Client: The target is a DUF4911 domain-containing protein, or one domain of it: MKDKPQTIKATIASGFLDQYIEMLVPALKRKFDVKPGIEGSIFMESGGTDEMLIRFLSNDETAQDIFDFINSKWQFESEPQLIS

The starting binder is this nanobody: EVQLLESGGGEVQPGGSLRLSCAASGFTGETIAMSWYRQAPGKQREWVSVIKSSGSTQYAESVKGRFTISRDNAKNTLYLQMSSLRAEDTAVYYCAKLVRLSPDQLGLYWGQGTLVTVKP

Backbone model:
Amino acid sequence: MKDKPQTIKATIASGFLDQYIEMLVPALKRKFDVKPGIEGSIFMESGGTDEMLIRFLSNDETAQDIFDFINSKWQFESEPQLIS
Amino acid sequence: EVQLLESGGGEVQPGGSLRLSCAASGFTGETIAMSWYRQAPGKQREWVSVIKSSGSTQYAESVKGRFTISRDNAKNTLYLQMSSLRAEDTAVYYCAKLVRLSPDQLGLYWGQGTLVTVKP
Repeated sequence: MKDKPQTIKATIASGFLDQYIEMLVPALKRKFDVKPGIEGSIFMESGGTDEMLIRFLSNDETAQDIFDFINSKWQFESEPQLIS
Repeated sequence: EVQLLESGGGEVQPGGSLRLSCAASGFTGETIAMSWYRQAPGKQREWVSVIKSSGSTQYAESVKGRFTISRDNAKNTLYLQMSSLRAEDTAVYYCAKLVRLSPDQLGLYWGQGTLVTVKP
């Protein structure tokens, strides 16, 4: 299985993006040895939520493990989506 | 049992002031940040302000210069001082608390809300 670009899309309560990034990046590096890039938008108007894109290189099995970790340990406004 | 309890809402005239409180109890994890949100009838929930564990604060543009977020760590209470209130500020106000439950786990908790009504 070759590593490839992986993306997880997650929705969080607005105003917490920096805290999610500060906590999630080190946790993913520690548990899965990946170097995620996390992008998000803080809009004056998003209905109280922000979208966060979590990108990393991994095979599909590790990407599923990362998704399961995030989905089980972290709270989001809606269920995250793994996008290949 | 963890709890966030807002209080201080009520009716006020335009240009008036109110101070909201959010009392936190039962929490054992590290507080990362606390925020205020509001939801007006028929509208989506809107972020108002955040205070981080560092003491750093941020505000939505619509309330900047009129609202002040602060906390009293000894009382485990978050505050929102609202001044120069406008009809558009009428909403149910919620506090939220982001907590580190473990190195790998965050918890997000919400209060039940307190109603602020700015009379026309």

How does it sit?

Consultant: All structures and binding outcomes here are computational estimates, with no measurements behind them. Numbering runs sequentially along each chain, not by an antibody scheme.

The binder's A33, S35, V50, A96, L98 and L108 surround target F16. In CDR3, L106 rests against target Y20, M23 and W74, while D104 forms salt bridges with target R30 and K31. Binder K52 and framework R45 pair with target D18 and E77, respectively.

Client: Call the best design so far the template. What does R100A, in its CDR3, do?

Consultant: It is predicted to improve binding and becomes the template. Arginine and alanine both touch target M23, so the long, charged side chain seems unnecessary beside that nonpolar residue.

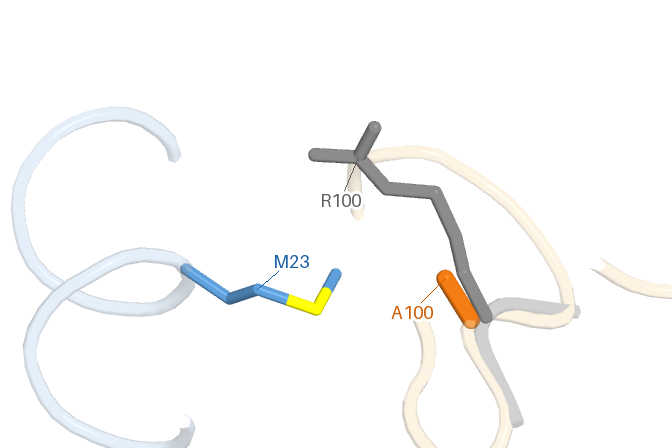
R100A beside target M23, with the old side chain gray, the new one orange and target residues blue. In every panel, a dashed line is a polar contact in that particular model; a bond that most other predictions lack is treated as absent in the text.

Client: And L106Y, in the same loop?

Consultant: That scores far below the template and is dropped. Leucine contacts target Y20, M23 and W74 and makes a backbone hydrogen bond with K73. The variant has no reliably modelled placement, so crowding by the larger, more polar tyrosine is only a possibility.

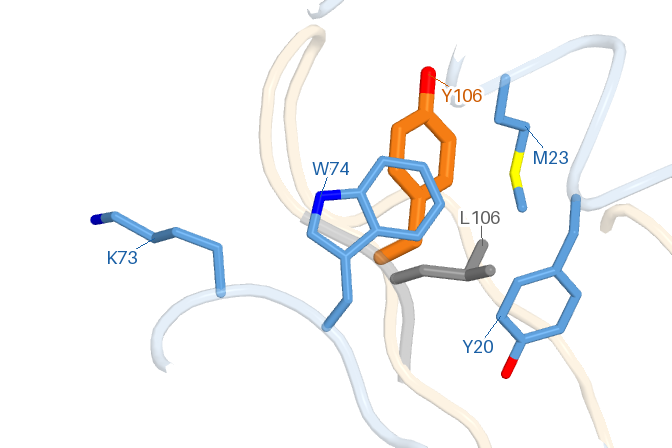
L106Y with target Y20, M23, K73 and W74.

Client: What about K52N in CDR2?

Consultant: It scores about level, so lysine stays. Asparagine loses the salt bridge to target D18 and only grazes Q19, while binder L106 gains a backbone hydrogen bond with target Q75. The charge pair may be dispensable, or its loss offset.

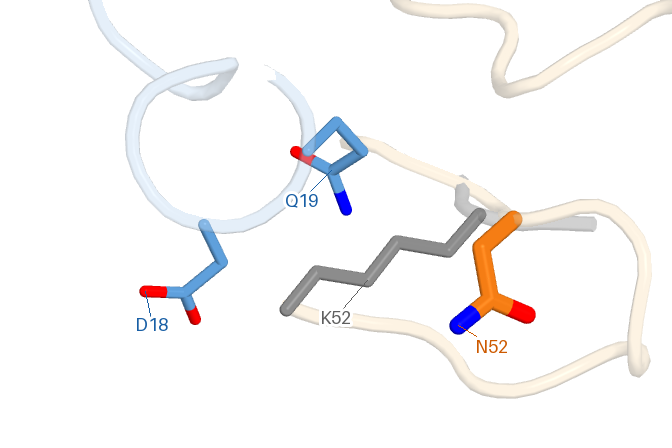
K52N near target D18 and Q19.

Client: How does L106F fare?

Consultant: It is computed to be unfavorable and is not kept. Phenylalanine retains the contacts with target Y20, M23 and W74 and adds Q75, but loses the backbone bond to K73. The bulky ring plausibly holds the two backbones apart.

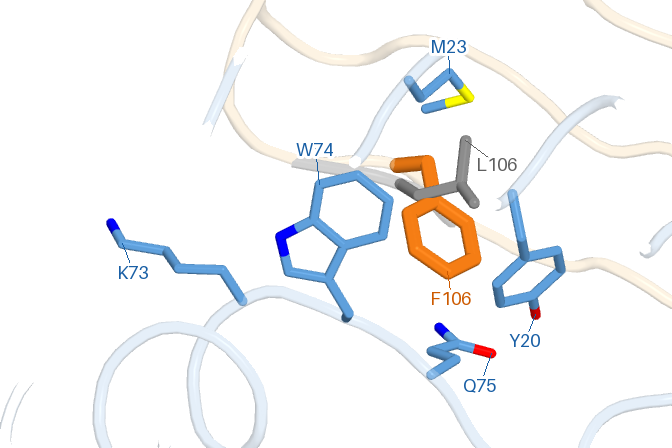
L106F among target Y20, M23, K73, W74 and Q75.

Client: And L106V/L108V together?

Consultant: The pair scores far above the template and replaces it. V106 gives up target Y20, keeps M23 and W74, and bonds backbone to backbone with both K73 and Q75. V108 trades target F16 for Y20 and hydrogen-bonds to Q75 through its backbone. Short, beta-branched valines favor an extended chain and may ease this pairing, though this trial cannot divide the credit.

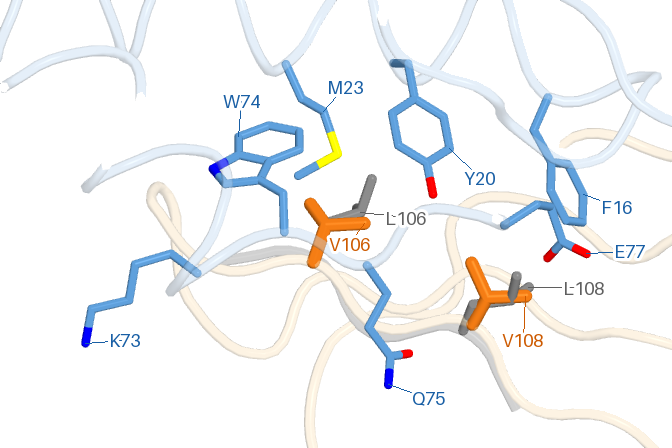
L106V/L108V with target F16, Y20, M23, K73, W74 and Q75.

Client: What happens with M34E/V108L, in CDR1 and CDR3?

Consultant: It is predicted to impair binding greatly, and neither substitution stays. Leucine regains target F16 but loses the backbone bond to Q75. Binder residue 34 hardly reaches target F16 either way. That position usually faces a nanobody's core, where a charge could disturb the fold, but its share is uncertain.

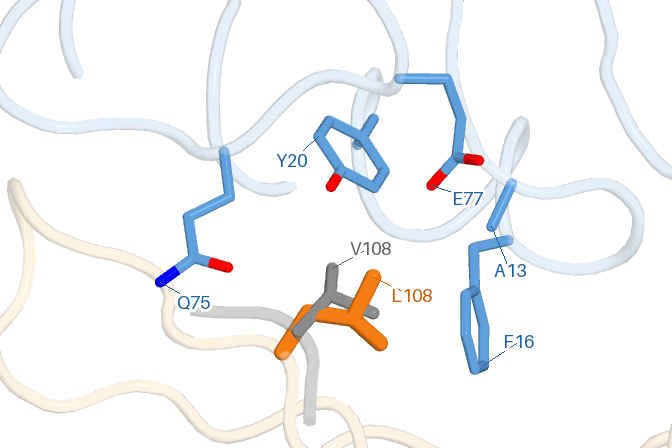
V108L with target A13, F16, Y20, Q75 and E77.

Client: And G107P/V108L, both in CDR3?

Consultant: This scores far below the template, which stands. Beforehand, G107 skims target Q75 and V108 bonds to it; afterwards, no dependable arrangement is predicted. Proline restricts the backbone and might disrupt the neighboring hydrogen bonds, although its effect is not isolated.

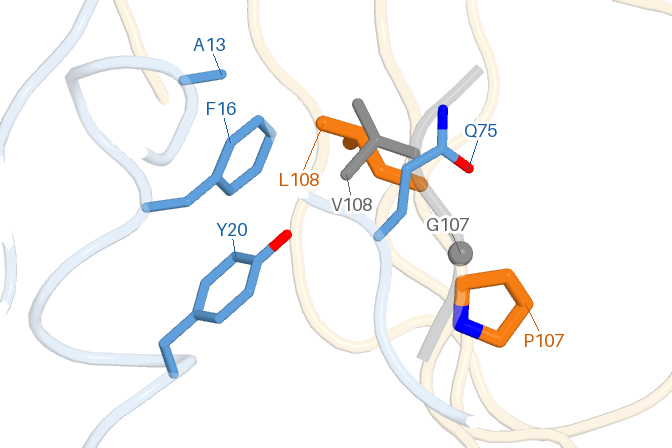
G107P/V108L with target A13, F16, Y20 and Q75.

Client: What does G107K do?

Consultant: It is computed to be favorable and is carried forward. Lysine, like glycine, only brushes target Q75. Elsewhere, binder V108 gains target F16 and binder A100 loses target M23. These contacts offer no clear explanation.

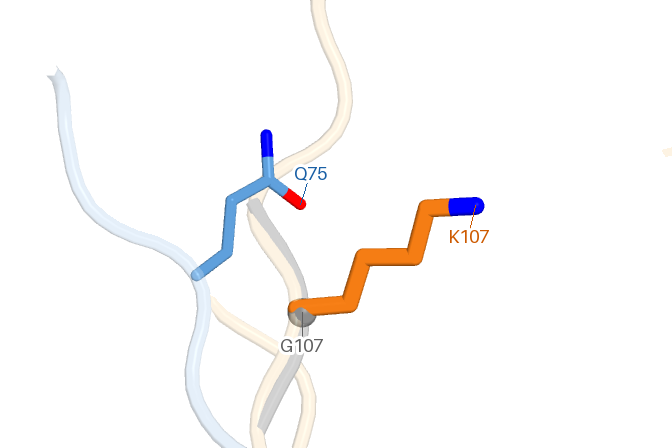
G107K beside target Q75.

Client: How about I32L/Q105T, in CDR1 and CDR3?

Consultant: Together they are predicted to improve binding, and both join the template. Their partners are unchanged: target Q19 and M23 for residue 32, and target K73 for residue 105. A subtly better fit is possible, but neither can be credited alone.

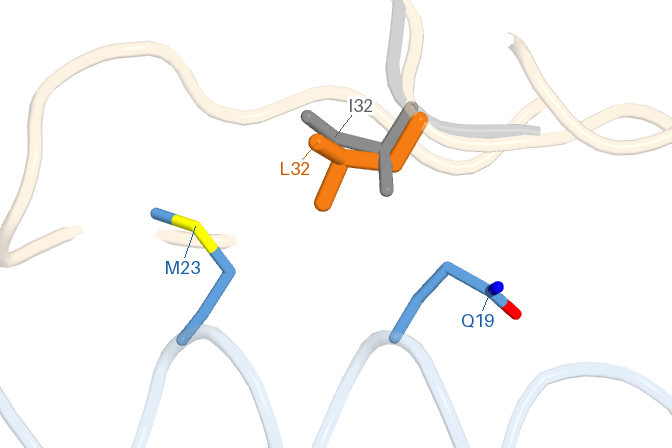
I32L beside target Q19 and M23.

Client: And V108L by itself?

Consultant: It scores below the template, so valine remains. Leucine keeps target Q75 and adds F16, yet binder Y37 and W110 lose target A13, and binder R45 loses its hydrogen bond to target G47. The longer side chain may nudge the framework away from the target.

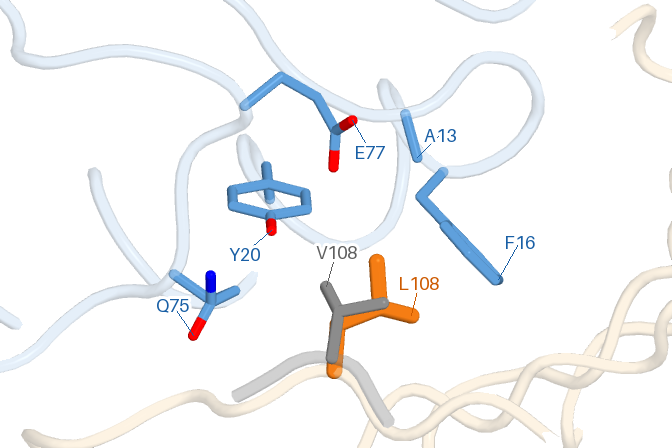
V108L among target A13, F16, Y20, Q75 and E77.

Client: What follows from P103M/D104G in CDR3?

Consultant: The pair is computed to be highly unfavorable and is discarded. Residue 103's backbone bond moves from target R30 to K73. Glycine loses aspartate's salt bridges to target R30 and K31, its F69 contact and its backbone bond to W74. Losing that anchor probably matters, as may the loop's added flexibility.

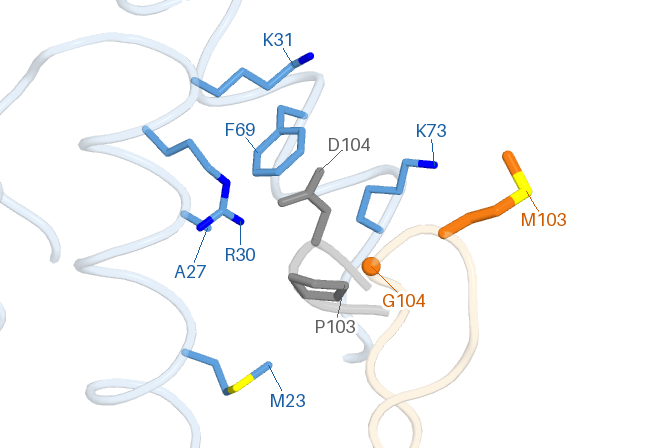
P103M/D104G with target R30, K31, F69 and K73.

Client: And S35Q in CDR1?

Consultant: It is predicted to impair binding, so serine is retained. Both touch target F16, and glutamine adds a G15 contact and a hydrogen bond to the S14 backbone. However, binder V50 loses target G15 and F16, suggesting that glutamine makes room by displacing its neighbor.

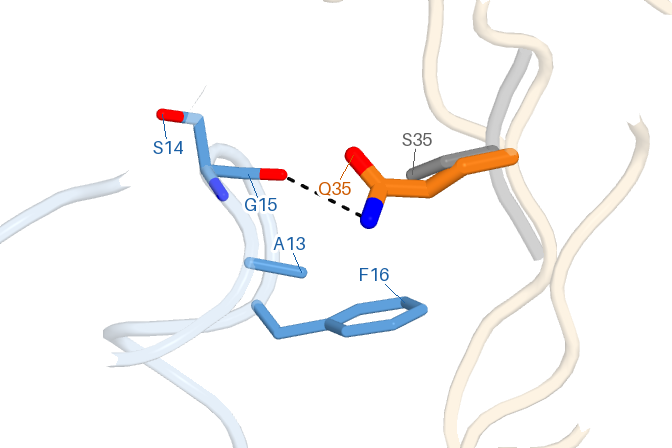
S35Q with target A13, S14, G15 and F16.

Client: What about S102T in CDR3?

Consultant: It is computed to be roughly neutral, leaving the template unchanged. Both small hydroxyl residues scarcely reach target M23, so the extra methyl group apparently has little to act on.

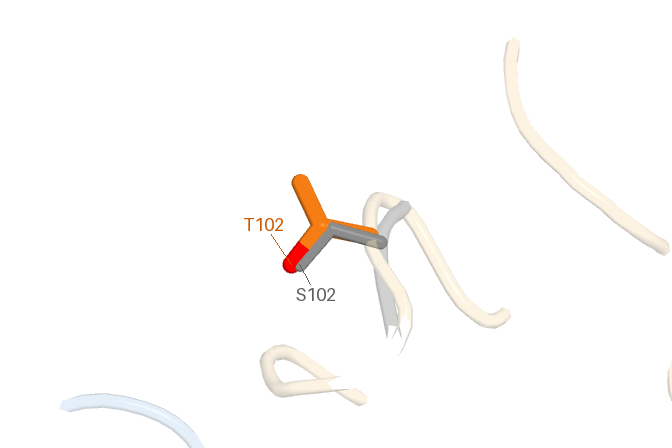
S102T, with no target residue close enough to be drawn.

Client: And S102F/P103R?

Consultant: That combination scores far below the template and is set aside. Neither new residue holds a consistent target contact, and proline's backbone bond to target R30 disappears. Proline may help shape this turn, though the bulky phenylalanine could also be responsible.

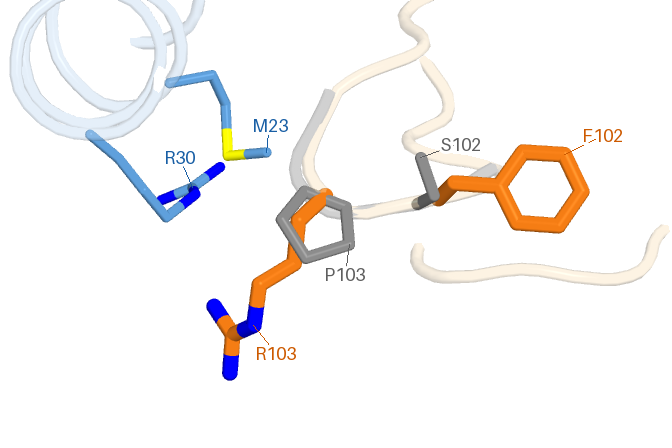
S102F/P103R near target M23 and R30.

Client: How does P103G/D104T compare?

Consultant: It is predicted to impair binding severely, so the template holds. Threonine preserves the contact with target F69 and the backbone bond to W74, but neither salt bridge, and glycine loses the bond to target R30. This suggests that charge, loop stiffness or both matter here.

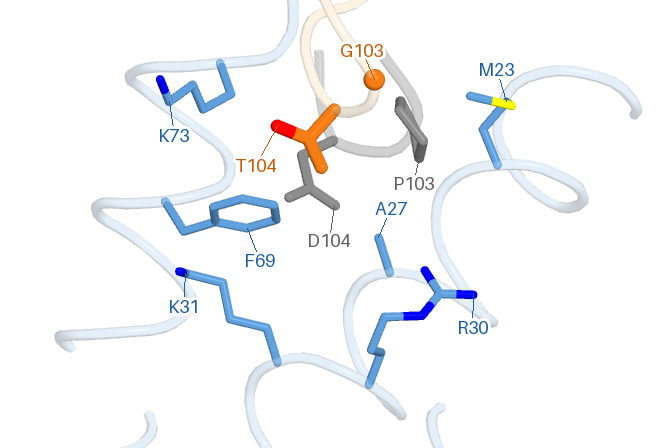
P103G/D104T with target M23, R30, K31 and F69.

Client: What does T105N do in that loop?

Consultant: It scores about the same and is not adopted. Threonine lies against target K73, whereas asparagine only skims K73 and W74. Binder P103 also loses its bond to target R30, so that bond alone seems unlikely to explain the results of replacing proline.

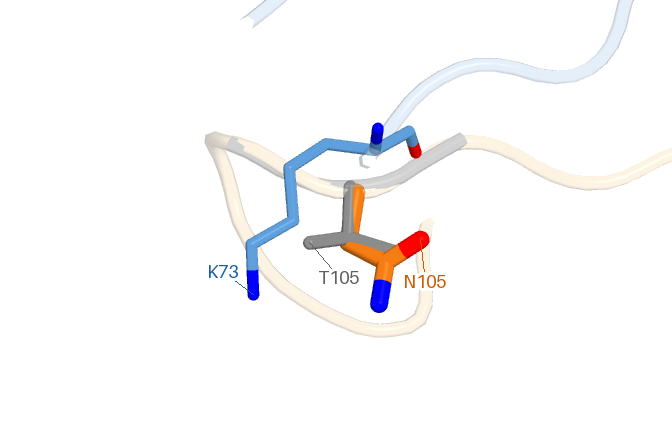
T105N beside target K73.

Client: And S35P/D104N?

Consultant: This is computed to be strongly unfavorable, and neither is kept. Asparagine retains the contacts with target F69 and W74 but replaces the salt bridges with a hydrogen bond to R30. Proline, like serine, touches target F16, while binder V50 loses target G15 and F16. Lost charge, a strand distorted by proline, or both could explain it.

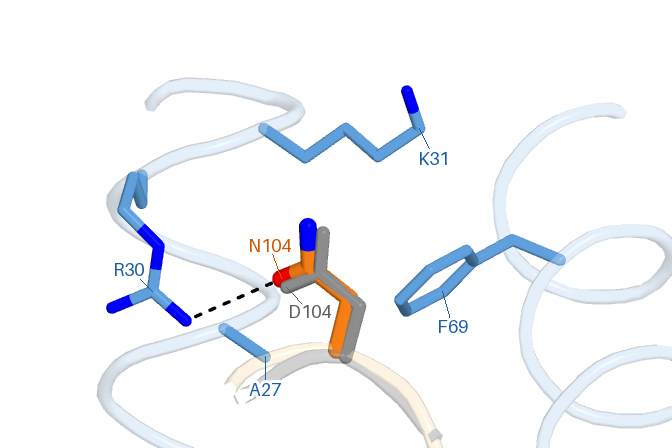
D104N with target A27, R30, K31 and F69.

Client: Which design ranks highest overall?

Consultant: The one carrying I32L/R100A/Q105T/L106V/G107K/L108V. It scores far above the start, with a confidently predicted interface. Its sequence is: EVQLLESGGGEVQPGGSLRLSCAASGFTGETLAMSWYRQAPGKQREWVSVIKSSGSTQYAESVKGRFTISRDNAKNTLYLQMSSLRAEDTAVYYCAKLVALSPDTVKVYWGQGTLVTVKP

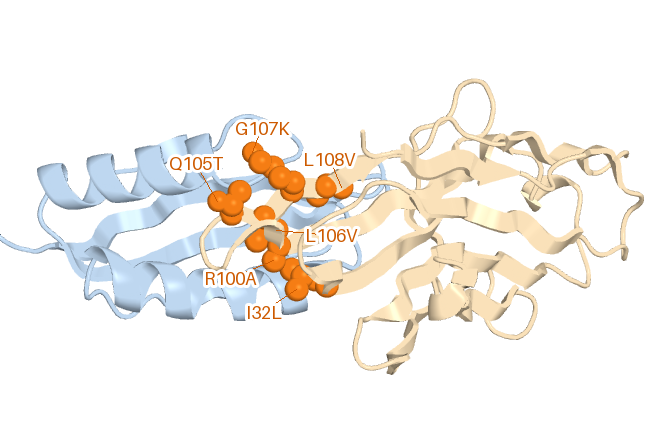
The whole final complex, with the target pale blue, the binder pale orange and side chains that differ from the start as orange spheres.

Client: What does this target want from a binder?

Consultant: The predictions favor compact hydrophobic residues at binder positions 106 and 108, with the CDR3 backbone paired against target K73 and Q75. Around target F16, they favor a small serine at 35 amid the binder's nonpolar A33, V50, A96 and L98. Facing the positive target R30 and K31, they favor keeping P103 and acidic D104, although that evidence comes from paired substitutions.

Alanine is preferred at binder position 100 and lysine at 107, while L32 and T105 are favored together. Positions 52, 102 and 105 tolerate the polar alternatives tried. The predictions argue against aromatics at 106, leucine at 108 and glutamine at 35, and, less directly, against glutamate at 34 or proline at 35 or 107.